# Side-chain swaps in a minibinder for TonB

The target is the energy transducer TonB from Cytophagales, possibly a single domain of the protein.

Target sequence: MHVEVMPEFAGGINALRQYMQRNLRYPKQALTNAVSGKVFVSFTVQADGSISDVQVMKGLGYGTDEEATRVVSSMPAWTPGRQNSRPVAVRYTLPITFQYQ

Starting binder sequence: SFLEEAKKRFEYYIEMAKEMEDYDDVKLLKYRFQEFANEFFEQLAKLDDDEDEELEDEIFEMYFEFHEIADEKKKRLKQ

Every structure and every verdict on binding below comes from computation, not measurement.

## 1. Y31→L and E42→D

Swapping Y31→L and E42→D in the binder's second helix leaves predicted affinity about level with the starting design, which stays the reference. Leucine still rests against target V3, E4 and M6, but cannot make tyrosine's hydrogen bonds to H2 and the V3 backbone. The shorter D42 keeps a hydrogen bond to target T93 while giving up close packing there. The contacts do not explain why these losses cost so little.

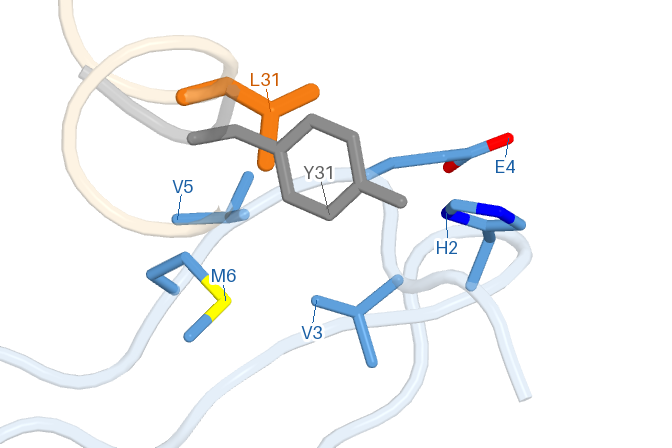
Binder Y31→L beside target H2 through M6, with the old side chain gray, the new one orange and target residues blue. Here and below, any dashes link polar atoms that lie close in one sampled model; the text counts only contacts that most of the models share.

## 2. K30→M and N38→D

The calculation strongly disfavors K30→M with N38→D, both in helix 2. Uncharged methionine forfeits the salt bridge to target E8 and only grazes M6. N38 hydrogen-bonds to the backbone of target R91 and T93, whereas aspartate, lacking the amide's donor group, bonds only to T93. Either loss could matter.

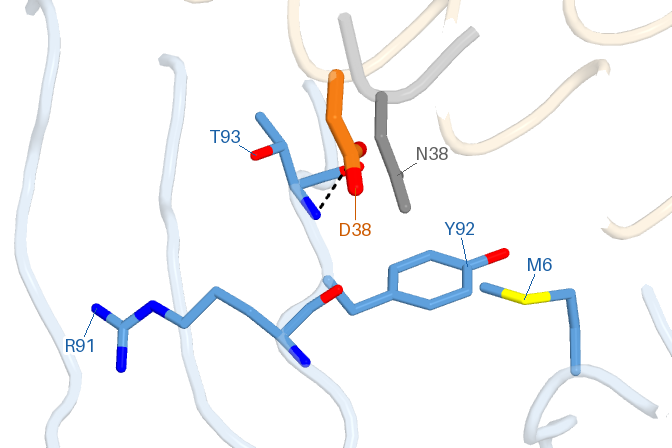
Binder N38→D with target M6, R91, Y92 and T93.

## 3. Y31→W and E68→Q

With Y31→W and E68→Q, the design ranks better and becomes the reference. Tryptophan gives up tyrosine's hydrogen bonds but spreads across target E4, V5, M6, Q83 and V90, a patch that plausibly suits a broad ring. In helix 3, Q68 stays against target I13 and trades a salt bridge with R17 for a hydrogen bond to N14. The credit belongs to the pair.

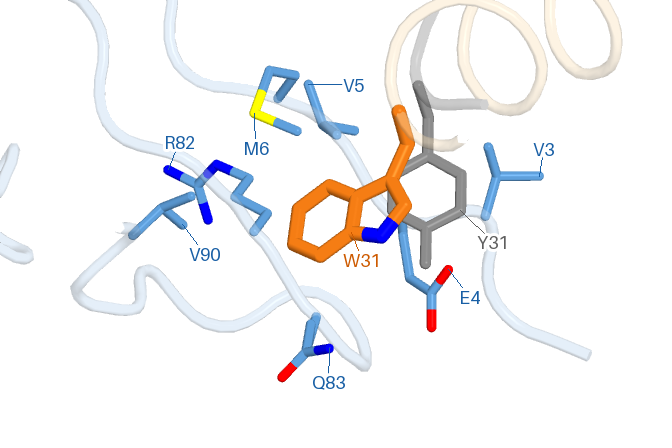
Binder Y31→W with target V3 through M6, R82, Q83 and V90.

## 4. F41→L and A45→R

F41→L with A45→R is computed to be highly unfavorable. In the reference, these helix 2 residues meet the target's strands: F41 touches F40, T93 and P95, and A45 touches M57 and K58. The variant cannot be placed reliably, so its contacts are unknown. Losing the ring, or putting a long cation near target K58, might be responsible.

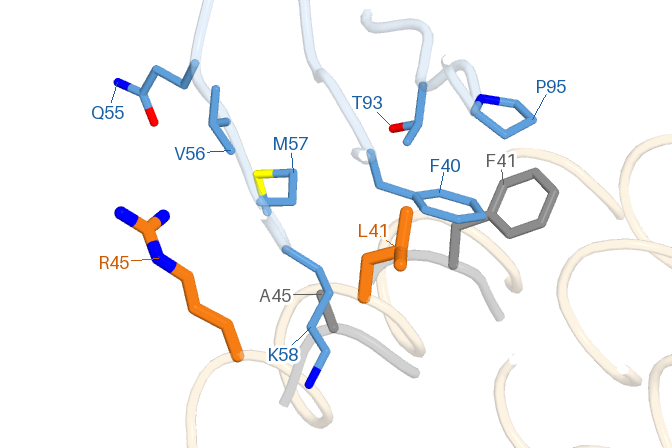
Binder F41→L and A45→R near target F40, M57, K58, T93 and P95.

## 5. L28→N and Y63→W

Predicted affinity increases with L28→N and Y63→W, and both are carried forward. L28, in helix 2, only brushes the target's N-terminal loop, while asparagine hydrogen-bonds to the backbone of H2 and E4 and rests against V3. In helix 3, Y63 touches target L94, and tryptophan extends that contact to I13 and Y92. An amide for exposed backbone and a larger ring for a hydrophobic patch are both plausible gains.

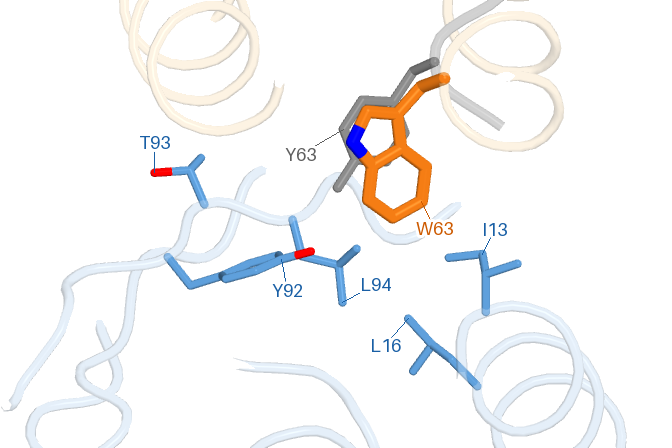
Binder Y63→W with target I13, L16, Y92, T93 and L94.

## 6. E35→I and F64→A

The combination of E35→I and F64→A ranks worse. Isoleucine in helix 2 makes firmer contact with target M6 than glutamate does. In helix 3, however, F64 lies against target I13 and R17, and alanine reaches only I13. The missing ring may outweigh the gain, though binder N28 also loses its bond to the target E4 backbone.

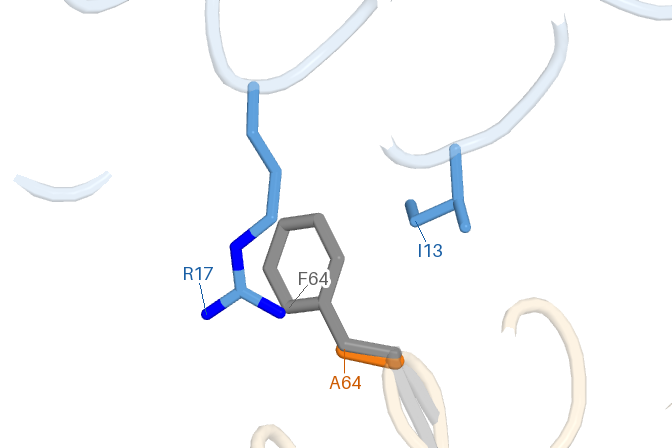
Binder F64→A with target I13 and R17.

## 7. F41→L and L44→Q

Pairing F41→L with L44→Q in helix 2 sharply decreases predicted affinity. L41 keeps target F40 and T93 but no longer reaches P95. Q44 still touches F40, now offering a polar amide to an aromatic surface. Both rounds containing F41→L fare very poorly, which casts suspicion on that swap without isolating it.

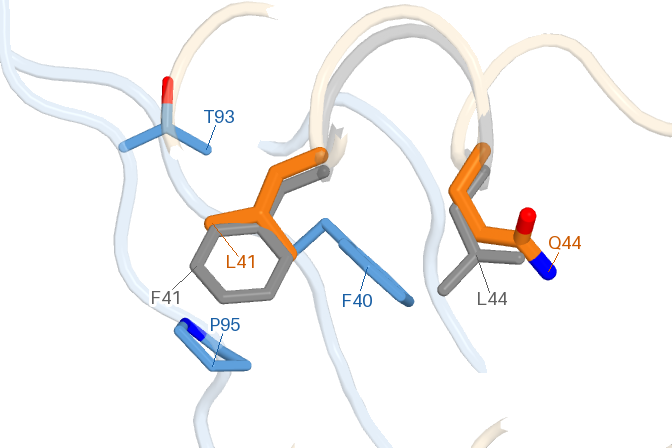
Binder F41→L and L44→Q with target F40, T93 and P95.

## 8. N38→D and F64→G

N38→D with F64→G ranks far worse. As in round 2, D38 bonds to the target backbone at T93 but not at R91. Glycine leaves only a glancing contact with target I13 and R17, and it also tends to destabilize helices. Both positions have appeared in unfavorable pairs before, so the blame may be shared.

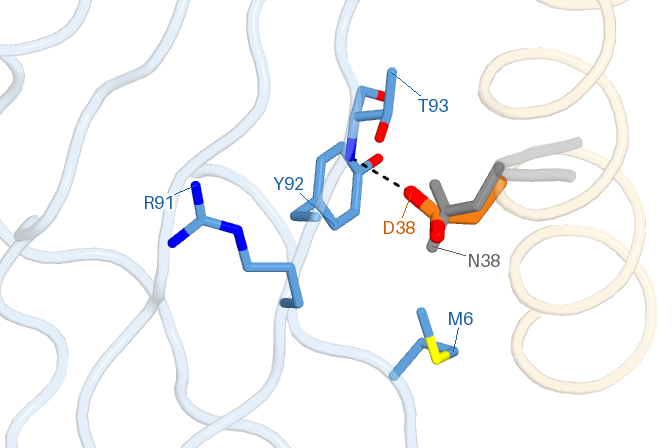
Binder N38→D beside target M6 and R91 through T93.

## 9. W31→Y and W63→F

Introducing W31→Y and W63→F is strongly disfavored by the calculation. Y31 gains a hydrogen bond to target E4 but falls short of Q83 and V90. F63 loses target L94 and only skims I13 and Y92. Both sites remain aromatic, so the result suggests that tryptophan's breadth matters at one or both.

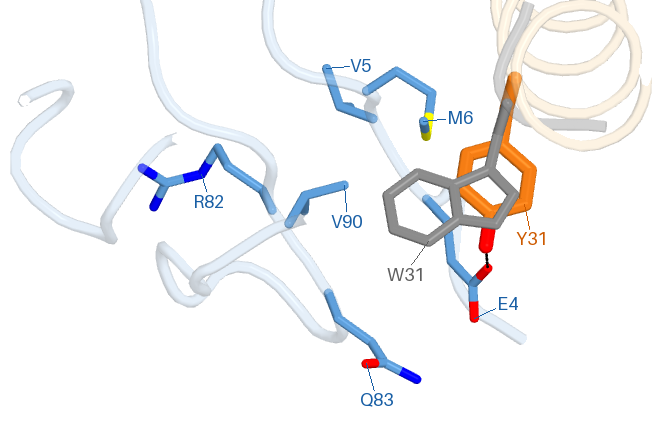
Binder W31→Y with target E4, V5, M6, R82, Q83 and V90.

## 10. L44→I and E61→S

Predicted affinity is essentially unchanged by L44→I and E61→S, and neither is kept. Isoleucine preserves leucine's hydrophobic contact with target F40. Serine, in helix 3, abandons the salt bridge to target R17. That bridge appears dispensable here, perhaps because charges exposed to water gain little from pairing.

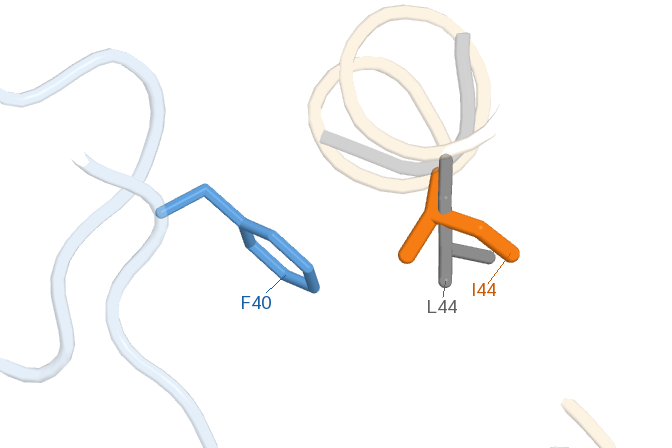
Binder L44→I with target F40.

## 11. D71→S and K74→R

D71→S with K74→R, late in helix 3, is computed to be unfavorable. D71 sits near the like charge of target E8, but also hydrogen-bonds to the I13 backbone. Serine removes both the repulsion and the bond, while R74 maintains lysine's salt bridge to E8. The bond may be worth more than the repulsion costs, although contacts with the target's N-terminal loop also slip.

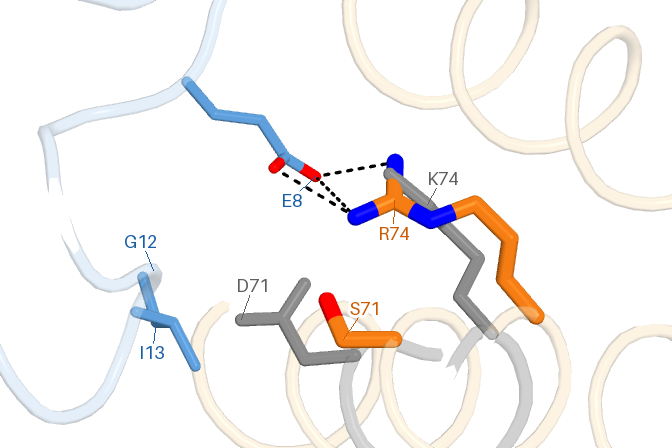
Binder D71→S and K74→R with target E8, G12 and I13.

## 12. E61→D and H67→Y

The helix 3 swaps E61→D and H67→Y bring a large decrease in predicted affinity. The shorter D61 misses target R17, and Y67 touches I13 as histidine does. Since losing the R17 bridge is tolerated in round 10, tyrosine is the likelier culprit. Its bulk may disturb the neighborhood, as binder Q34 loses its hydrogen bond to target Y92.

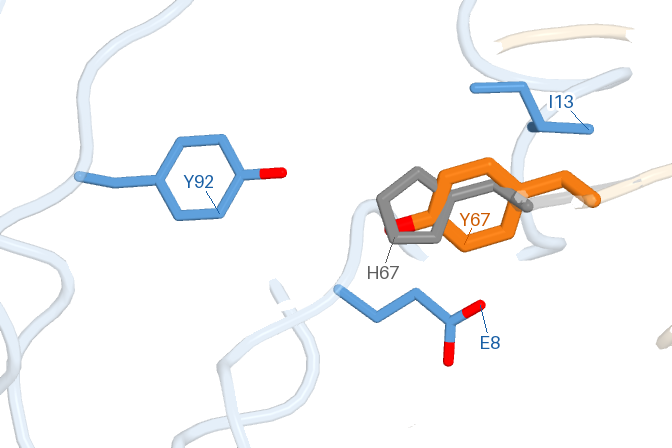
Binder H67→Y with target E8, I13 and Y92.

## 13. E42→Y and K74→F

The design carrying E42→Y and K74→F ranks worse. Y42 keeps contact with target M57 but loses T93, including glutamate's hydrogen bond. F74 cannot form the salt bridge to target E8 and finds no lasting partner. Each ring removes a polar interaction without covering new target residues, a likely reason for the decline.

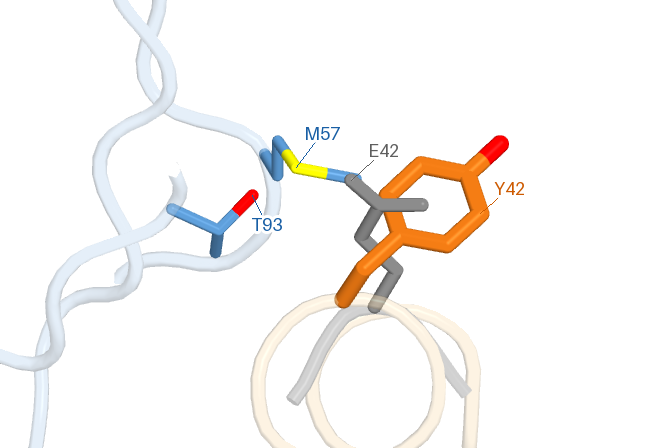
Binder E42→Y with target M57 and T93.

## 14. E42→R and F60→W

The calculation disfavors E42→R with F60→W. Like tyrosine, R42 retains target M57 and lets go of T93. In helix 3, W60 meets the same target residues as phenylalanine, K38 and P95, so its extra bulk reaches nothing new. Together with round 1, where aspartate is tolerated, this suggests that position 42 benefits from accepting a hydrogen bond from T93.

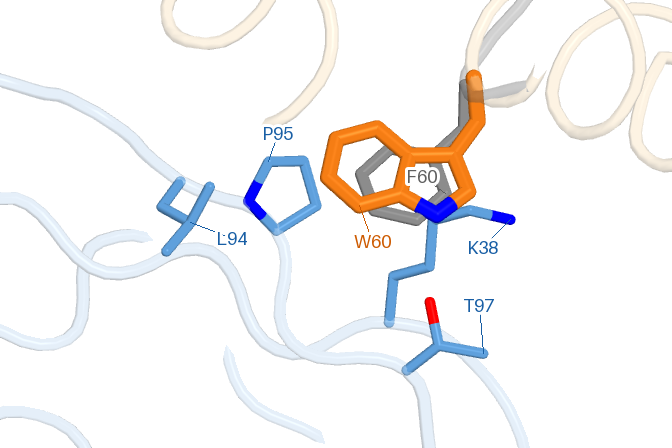
Binder F60→W with target K38, L94, P95 and T97.

## 15. F41→R and F60→V

Predicted affinity decreases with F41→R and F60→V. Arginine hydrogen-bonds to target Y92 and the T93 backbone and still touches P95, but leaves F40. V60 keeps target K38 and loses P95. The new hydrogen bonds may be poor compensation for lost aromatic contact and the cost of partly burying a charge.

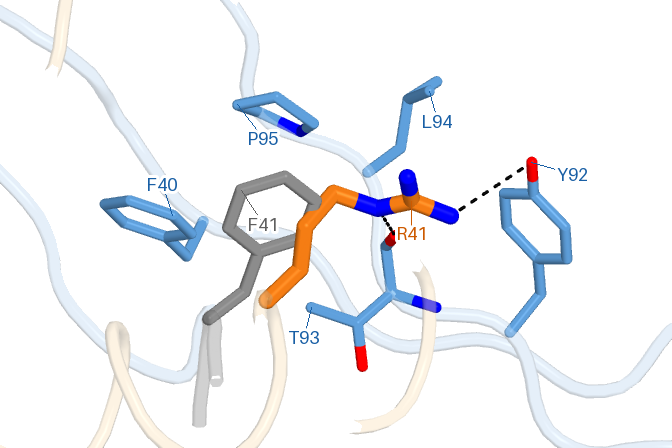
Binder F41→R with target F40 and Y92 through P95.

## 16. E39→D and F60→V

E39→D with F60→V is favored by the calculation and becomes the reference. Position 39, in helix 2, has no persistent target contact before or after. With binder F41 in place, V60 touches both target K38 and P95. Binder W63 now reaches P95, binder Q34 bonds to the T93 backbone, and binder A45 meets M57.

The smaller valine may let the helices settle closer, though an indirect effect of D39 cannot be excluded. The result also points toward F41→R as the liability in round 15.

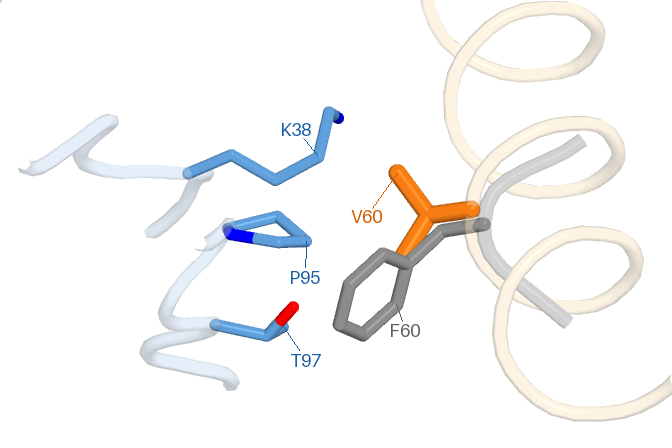
Binder F60→V with target K38, P95 and T97.

## 17. N28→M and W63→E

N28→M with W63→E ranks worse. Methionine cannot reproduce the hydrogen bonds to the backbone of target H2 and E4, and it disengages. E63 retains only target I13, giving up Y92, L94 and P95, a largely hydrophobic surface ill suited to a carboxylate. The binder also shifts position, consistent with one or both original residues anchoring it.

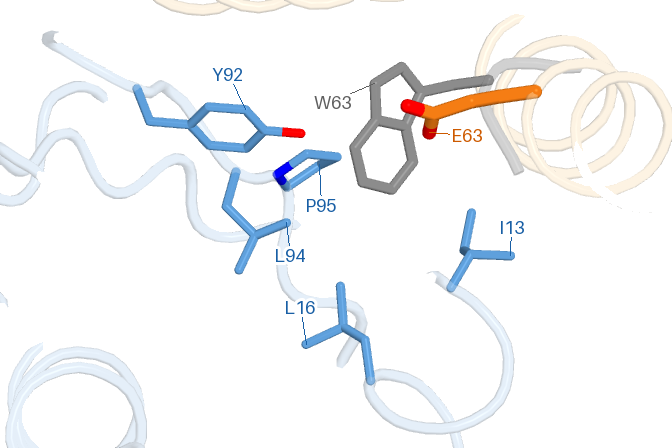
Binder W63→E with target I13, L16, Y92, L94 and P95.

## 18. H67→Y and K74→R

Combining H67→Y and K74→R is computed to be very unfavorable. Y67 again touches target I13, while R74 this time loses the salt bridge to E8. Binder N28 also loses its bond to the target H2 backbone. Both designs with Y67 rank far worse, hinting at crowding, though its contacts alone do not show why.

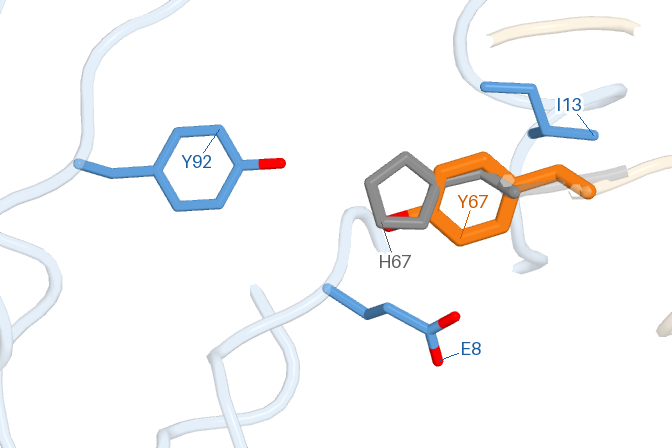
Binder H67→Y beside target E8, I13 and Y92.

## What the predictions favor against TonB

The best design is the one from round 16, carrying L28→N, Y31→W, E39→D, F60→V, Y63→W and E68→Q. It ranks far better than the starting binder, and its interface is modelled with confidence.

Final binder sequence: SFLEEAKKRFEYYIEMAKEMEDYDDVKNLKWRFQEFANDFFEQLAKLDDDEDEELEDEIVEMWFEFHQIADEKKKRLKQ

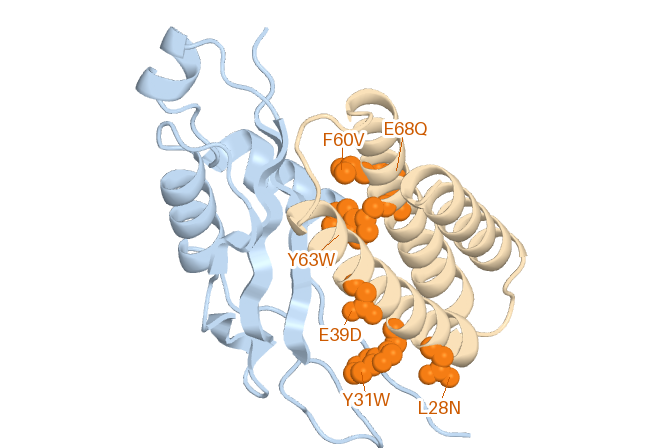
The final complex, with the target pale blue, the binder pale orange and side chains that differ from the start as orange spheres.

The predictions favor broad rings on the target's nonpolar patches: binder W31 across target E4 to M6, Q83 and V90, and binder W63 across I13, Y92, L94 and P95. They also favor keeping binder F41 against target F40 and P95, and binder F64 against I13 and R17. Binder position 44 accepts leucine or isoleucine, while compact valine serves well at 60.

Around these sit polar residues matched to specific partners. The binder's amides N28, Q34 and N38 engage the target backbone, and Q68 bonds to target N14. An acid at binder 42 suits target T93, binder D71 bonds to the I13 backbone, and binder K30 and K74 pair with target E8. The bridge from binder E61 to target R17 seems less important.

Because every swap comes with a partner, the cautions are inferences. The predictions argue against shrinking the binder's rings at 41 and 64 or both tryptophans together, placing charges at 41 or 63, replacing N38 with aspartate, and adding bulk at 45 or 67.